# Reading a SepF binder one change at a time

The target is the cell division protein SepF from the cyanobacterium *Acaryochloris*; the chain shown may be one domain of it. The binder is an 84-residue minibinder.

Target sequence: MDNLLSFQGVSPHKIRVYHPKSFEDAEEAINTMRTDDMLLVNLVAVKPTLAQRLADYFAGSTFALSGEYIEIGKKVFLLAPPSFSVKRMMASA

Starting binder sequence: MSERRRKLREIAKKFLPDLDEEDAEQLVNLMEILVKLMQRGPDAVDRESMKEAISQFMPPSMSPEEREKIAEEMVKGLEEIAAQ

The predicted pose of the binder on its target:
Amino acid sequence: MDNLLSFQGVSPHKIRVYHPKSFEDAEEAINTMRTDDMLLVNLVAVKPTLAQRLADYFAGSTFALSGEYIEIGKKVFLLAPPSFSVKRMMASA
Amino acid sequence: MSERRRKLREIAKKFLPDLDEEDAEQLVNLMEILVKLMQRGPDAVDRESMKEAISQFMPPSMSPEEREKIAEEMVKGLEEIAAQ
């Protein structure tokens, strides 16, 4: 077994903060989740109609990838990949 | 309310006392997740990215130096809670 590879090859998961303003931005964010990083998505600066559509896109895409969609607040949510289950941590909320 | 969540509210009030109740509760929701992630292992989540996530709840008027300092102090508090 090679401990040098363990120290070099595995990084902690990141929480990447994303402020998508379009569906193109949302696609990029979902692609990041597919690479095992978590996303904190903040839609505060987005117009309400678009914010609702983007949130629906994120929820649907996350479900399709077997990830977890966790609402932190009305316009702020965390997306987690399937390898990194967060859902039980927020069960009471 | 759990003792953990009470301690997290205290951290939010200590370092970001001007948050309204809704924003403070959202921050506490995030911090509760972060503590549980820290408890999965010391390298489960990148420390700097946790600071960036917390920074989303800081006022826009806060200087970059204050943001960094406050985020660091808050993560230290979370690490202490996670170690209990």

Every structure and every outcome below is calculated, not measured at the bench.

The target site is mostly greasy. Strand residues I15, V17, M38, L40, I72 and L78 form its floor, and V86, M89 and M90 on a helix line one side, near F84. Polar features sit at the rim: the loop from G9 to H13, then K14, H19 and N42. The binder covers this surface with two helices. Helix 2 runs past I72, L78 and the methionines, while helix 3 lies over I15, V17 and K14.

Each variant carries one change to the working design. A change is kept only when the variant ranks higher; otherwise the next variant starts from the same working design.

## S49 to V

S to V at position 49, on helix 3, ranks far lower in predicted affinity. In the working design, the S49 side chain hydrogen-bonds to the backbone of target I15 and also touches K14. V49 keeps contact with I15 but loses the hydrogen bond. Valine's side chain cannot form one, which probably explains much of the drop, though contacts shift elsewhere too. S49 stays.

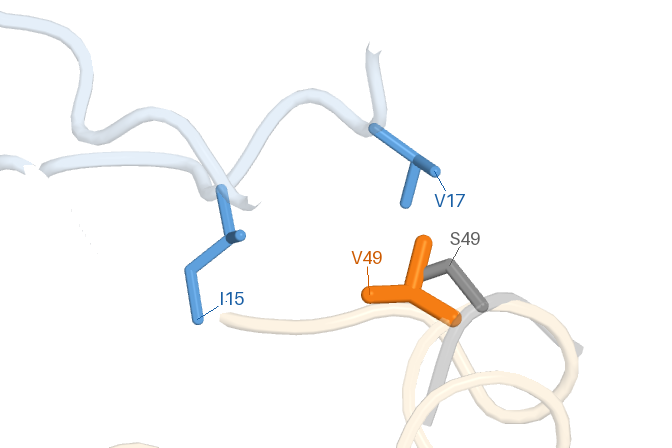
S49 to V beside target residues I15 and V17, with the old side chain gray, the new one orange and the target blue. In every panel, a dashed line is a polar contact in that particular model; the description keeps to bonds found in a majority of the models.

## L34 to F

L to F at position 34, on helix 2, gives a variant with lower predicted affinity. L34 only grazes target I15, whereas F34 rests firmly against it. Meanwhile the neighboring K36 loses its side-chain hydrogen bond to the backbone of target M89. The larger ring may cost more in rearrangement than its new contact returns. The working design keeps L34.

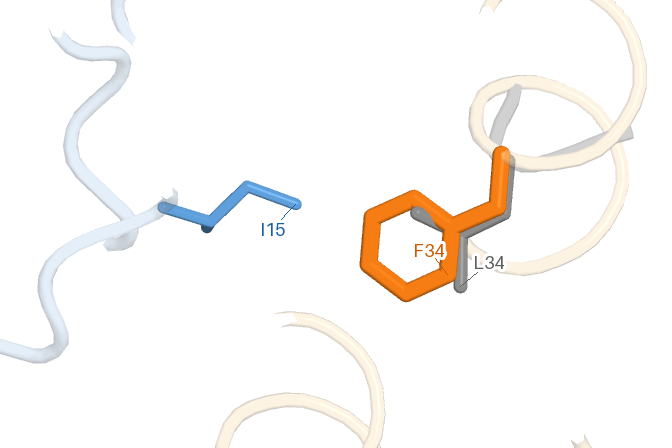
L34 to F beside target residue I15.

## E52 to D

With E to D at position 52, on helix 3, predicted affinity is about the same. E52 lies against target V17, and the shorter D52 scarcely reaches it. The charge is unchanged, and the lost contact was with a greasy residue that offers a carboxylate little, so a small effect is plausible. E52 is retained.

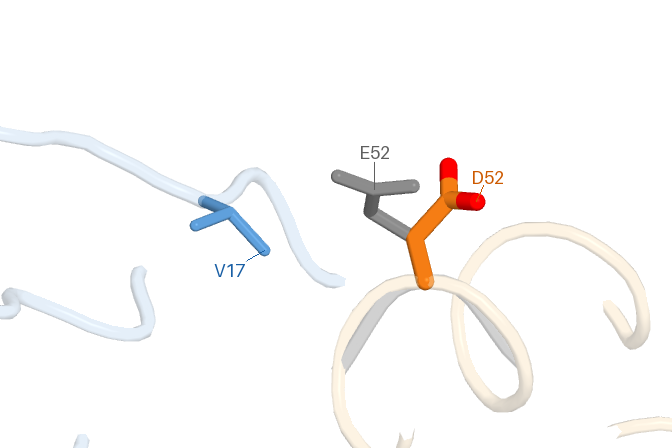
E52 to D beside target residue V17.

## L30 to F

L to F at position 30, on helix 2, leaves the predicted ranking essentially level. L30 makes light contact with target I72; F30 spreads over I15, L40 and I72. Elsewhere, binder I33 loses V86 and E52 loses V17. The gains and losses may roughly cancel. L30 remains in the working design.

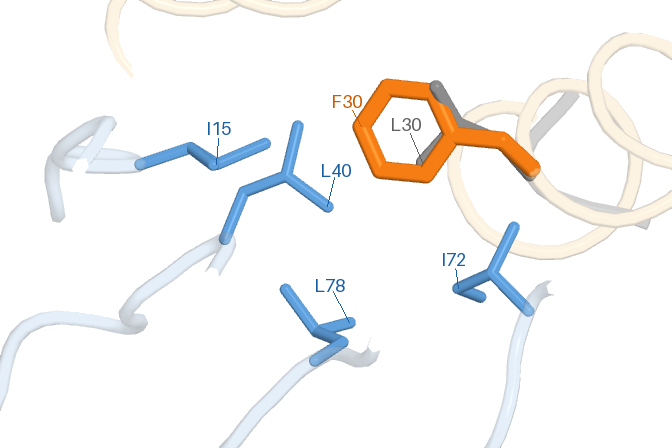
L30 to F beside target residues I15, L40, I72 and L78.

## Q56 to E

Q to E at position 56, on helix 3, ranks higher, with better predicted affinity. Q56 touches target V17 and hydrogen-bonds to H19. E56 keeps both interactions, adds contact with L40 and gains a hydrogen bond to N42. A negative charge probably suits this spot because histidine can carry a positive one. The change is kept, so the working design now has E56.

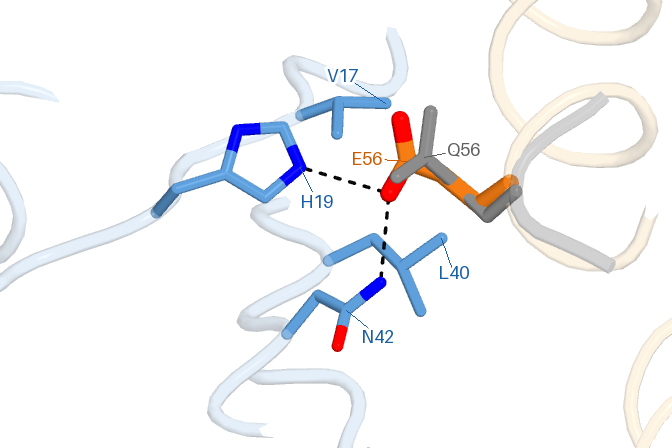
Q56 to E beside target residues V17, H19, L40 and N42.

## L37 to I

L to I at position 37, on helix 2, makes no clear difference to predicted affinity. L37 sits against target M38 and F84, and I37 holds both while also meeting M89. The two side chains are equally greasy and similar in size, which fits the level result. L37 carries on.

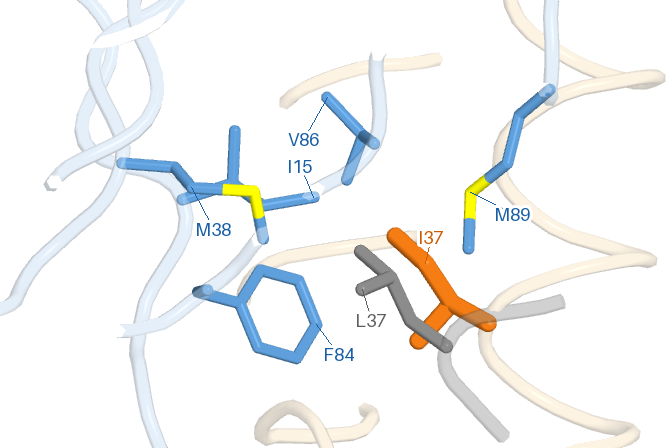
L37 to I beside target residues I15, M38, F84, V86 and M89.

## A53 to V

A to V at position 53, on helix 3, ranks about level with the working design. A53 lightly brushes target I15, V17 and L40. V53 makes fuller contact with I15 and L40, but binder F57 gives up its contact with I72. Added greasy surface here does not, by itself, raise the predicted affinity. A53 stays in place.

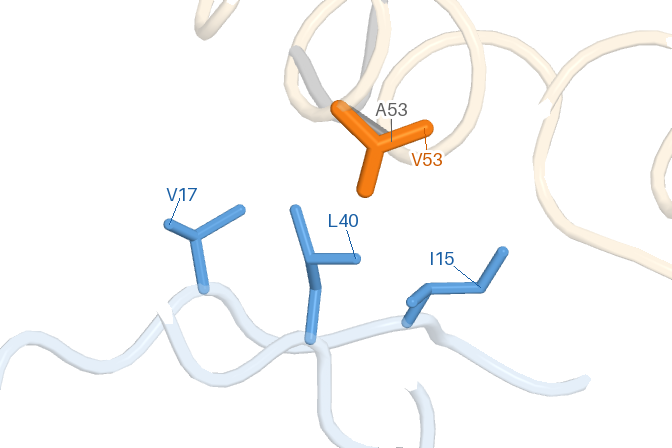
A53 to V beside target residues I15, V17 and L40.

## R40 to K

R to K at position 40, near the end of helix 2, brings no real change in predicted affinity. R40 lies against target F84; K40 does the same and also reaches M89. Both side chains are long and positively charged, so the swap is probably a mild one. The working design retains R40.

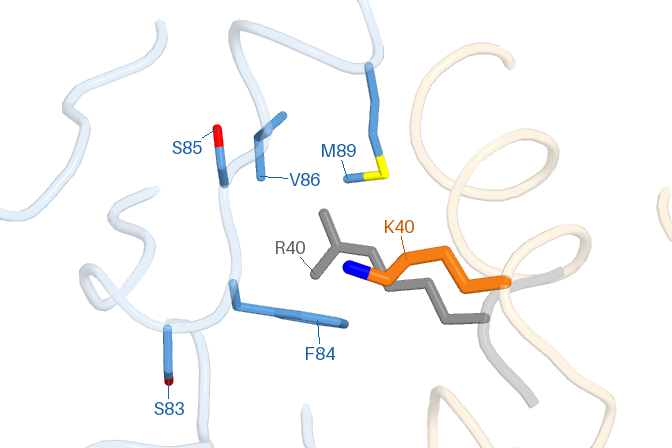
R40 to K beside target residues S83, F84, S85, V86 and M89.

## I33 to G

I to G at position 33, on helix 2, lowers the predicted affinity. I33 fills a greasy patch formed by target L78, V86 and M90. Glycine has no side chain to put there, and all three contacts vanish. K36 also loses its contact with M89, while R40 gains a hydrogen bond to the backbone of F84. Losing the greasy side chain is the likeliest cause. I33 is kept.

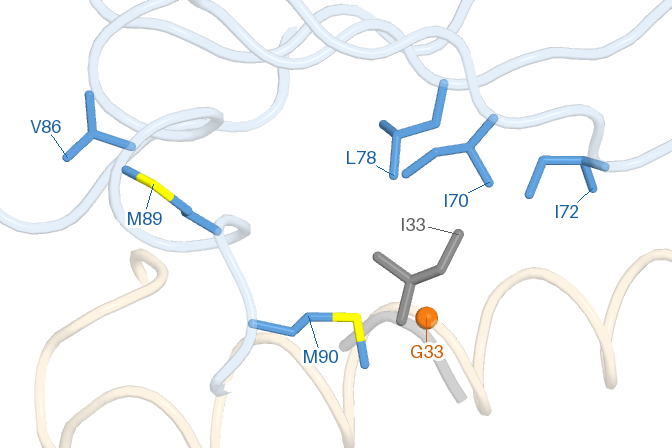
I33 to G beside target residues I70, I72, L78, V86, M89 and M90.

## N29 to D

N to D at position 29, on helix 2, ranks far lower in predicted affinity. The N29 side chain hydrogen-bonds to the backbone of target I72. D29 is nearly the same size, yet it loses that bond and merely skims I72. Replacing a neutral amide with a negative charge likely spoils the match. N29 remains.

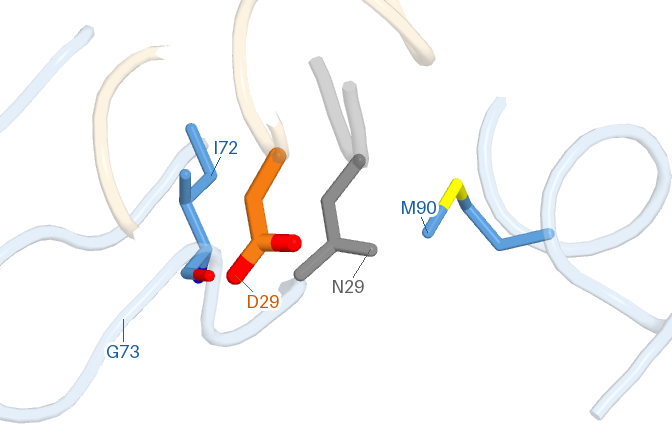
N29 to D beside target residues I72, G73 and M90.

## D43 to E

For D to E at position 43, in the loop between helices 2 and 3, predicted affinity holds steady. D43 has only glancing contact with target P12 and H13. E43 is just as loosely placed, near V10, S11 and P12. With the charge preserved and no firm contact at stake, little change is unsurprising. D43 is left as it was.

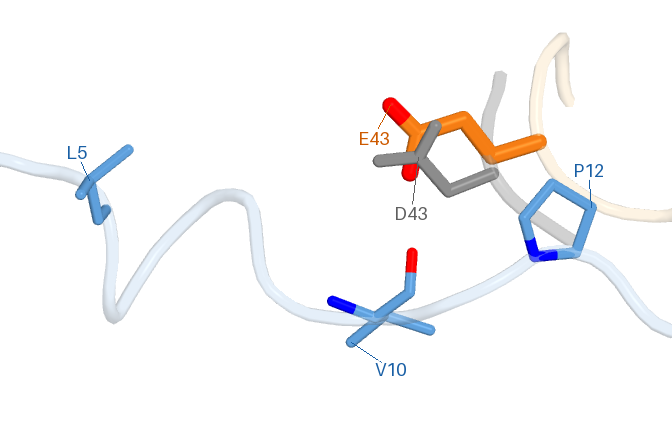
D43 to E beside target residues L5, V10 and P12.

## E32 to I

E to I at position 32, on helix 2, ranks much the same by prediction. Neither E32 nor I32 holds a lasting contact with the target here. Nearby, N29 gains contact with I72 while F57 loses it. A side chain so little engaged probably has little influence, even when a charge is exchanged for a greasy group. E32 continues.

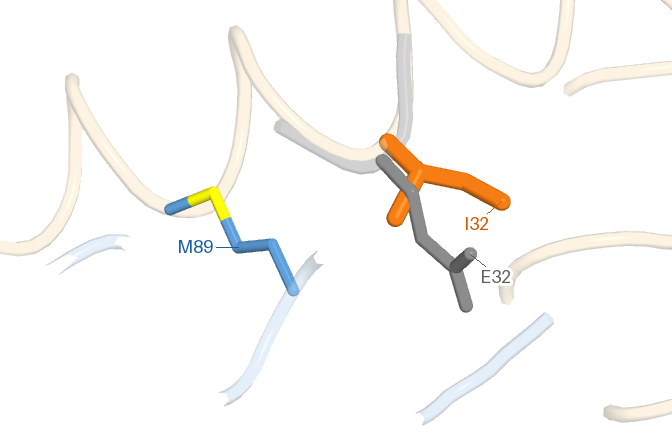
E32 to I beside target residue M89.

## A53 to I

A to I at position 53 ranks lower in predicted affinity. I53 presses against target I15, V17 and L40, where A53 only brushes them, and F57 again loses I72. More contact therefore accompanies a worse result. One reading is that space is limited: valine is tolerated, but the larger isoleucine is too much. A53 stays.

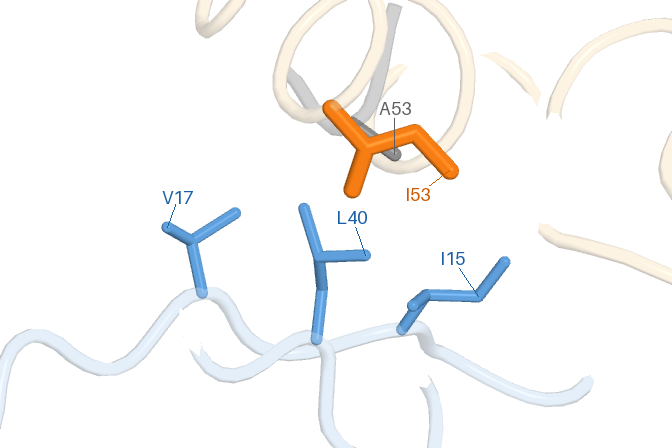
A53 to I beside target residues I15, V17 and L40.

## A53 to K

A to K at position 53 ranks far lower in predicted affinity. The model does not settle on a trustworthy placement for this variant, so its contacts cannot be read. A long, charged side chain facing I15, V17 and L40 is a poor chemical match, which may be the reason. The working design still has A53.

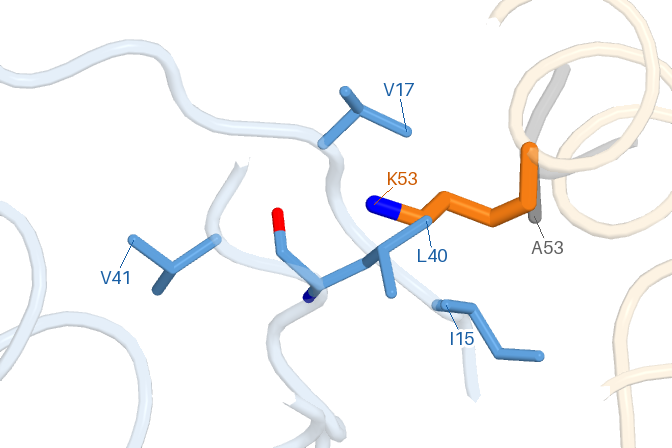
A53 to K, with the variant laid onto the earlier design's pose, beside target residues I15, V17, L40 and V41.

## D46 to Y

D to Y at position 46, at the start of helix 3, leaves predicted affinity roughly unchanged. D46 touches target K14, and its backbone hydrogen-bonds to the backbone of H13. Y46 preserves both interactions and adds contact with P12. The extra contact may be offset by losing a negative charge beside the positive K14. D46 is retained.

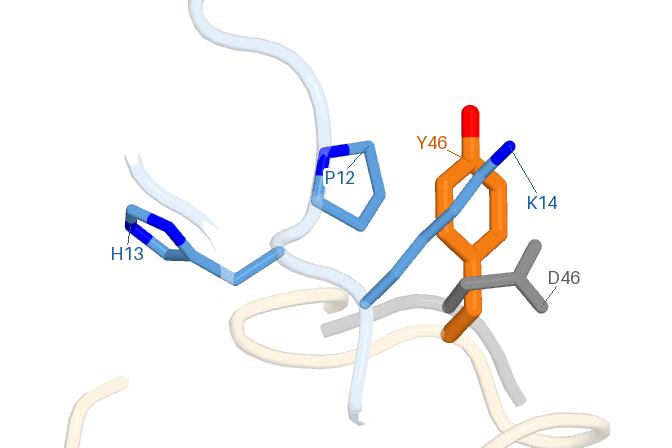
D46 to Y beside target residues P12, H13 and K14.

## D46 to L

D to L at position 46 ranks far higher, a large gain in predicted affinity. L46 lies against target P12 and K14, but the backbone bond to H13 is gone. Around it, L37 meets P12, R40 hydrogen-bonds to S11, and K36 hydrogen-bonds to the backbone of S92. There are losses too: A44's backbone bond to H13, V45's contact with I15 and F57's with I72.

Leucine's compact greasy side chain may suit P12 and the carbon chain of K14. Y46 touches the same two residues without a gain, however, so direct contacts alone do not explain the result; the wider shift may matter. The change is kept, and the working design now has both E56 and L46.

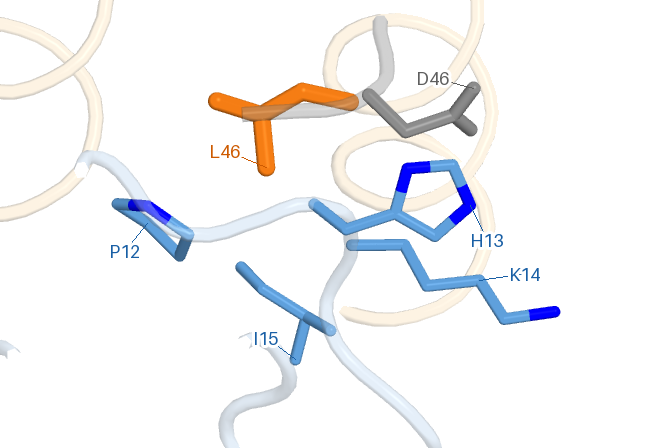
D46 to L beside target residues P12, H13, K14 and I15.

## E32 to L

E to L at position 32 produces no meaningful shift in predicted affinity. Both E32 and L32 lie at the fringe of target M90, with only slight contact. As with isoleucine, the greasy replacement finds no firm hold, a likely reason for the flat result. E32 is unchanged.

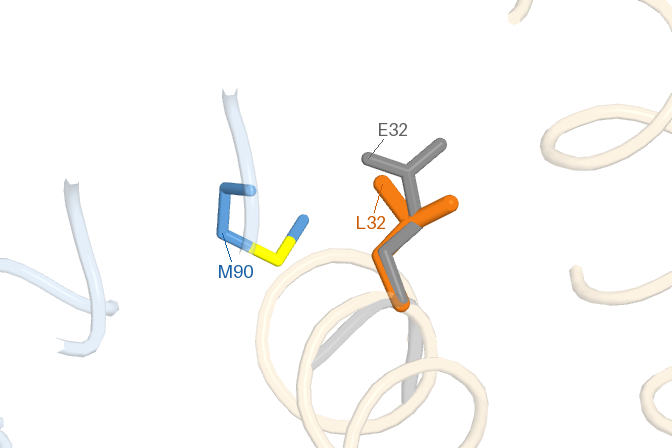
E32 to L beside target residue M90.

## E56 to K

E to K at position 56 ranks far lower in predicted affinity. E56 hydrogen-bonds to target H19 and N42 and touches V17, H19 and L40. With K56, the modelled complex has no dependable arrangement, so replacement contacts cannot be assigned. Reversing the charge beside H19 probably undoes a favorable match. E56 stays.

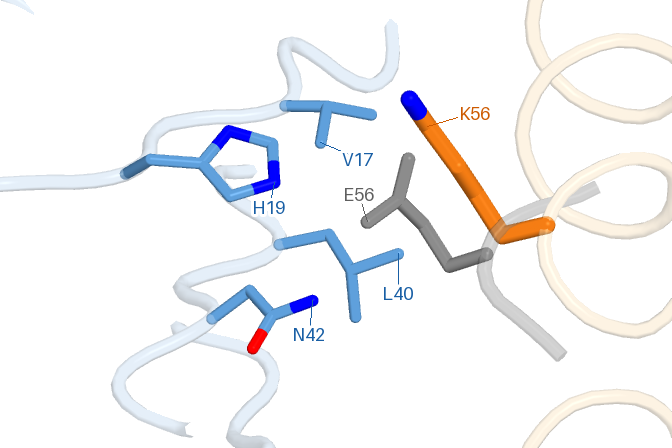
E56 to K beside target residues V17, H19, L40 and N42.

## E32 to D

E to D at position 32 comes out level in predicted affinity. D32 makes fuller contact with target M90 than E32 does, and L46 gains contact with I15. Neither gain moves the ranking, and the contacts do not show why. E32 remains in the final design.

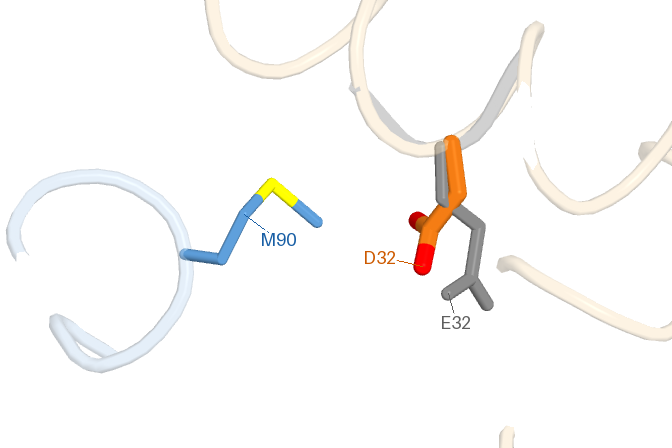
E32 to D beside target residue M90.

## The final design

The best design overall carries two changes from the start, Q56 to E and D46 to L. It ranks far higher than the starting binder in predicted affinity, and its modelled interface is confident. Whether it binds in reality is unknown.

Final binder sequence: MSERRRKLREIAKKFLPDLDEEDAEQLVNLMEILVKLMQRGPDAVLRESMKEAISEFMPPSMSPEEREKIAEEMVKGLEEIAAQ

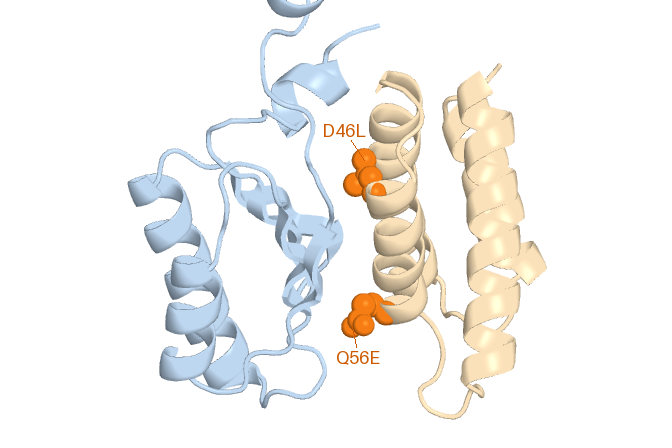
The whole final complex, with the target pale blue, the binder pale orange and the side chains that differ from the start shown as orange spheres.

## What this target wants from a binder

The predictions favor a greasy core framed by well-placed polar groups. On helix 2, position 33 needs a greasy side chain to fill the patch at L78, V86 and M90; glycine leaves it empty. Position 37 accepts leucine or isoleucine near M38 and F84. Position 29 favors asparagine, whose side chain bonds to the backbone of I72, over aspartate.

On helix 3, position 49 favors serine, which bonds to the backbone of I15. Position 56 favors glutamate near H19 and N42: glutamine ranks lower, and lysine far lower. Position 46 favors leucine by P12 and K14, although the reason it surpasses tyrosine remains uncertain.

Size needs care. Position 53 does best small: valine is neutral, isoleucine worse and lysine worse still. Phenylalanine is neutral at position 30 but unfavorable at 34, so more contact is not reliably better. Position 40 accepts either arginine or lysine, and positions 32, 43 and 52 tolerate the changes tried, leaving them freer to vary.

Above all, the predictions advise against giving up a side-chain hydrogen bond to the target's backbone at positions 29 and 49, emptying the greasy patch at 33, or placing a positive charge at 53 or 56.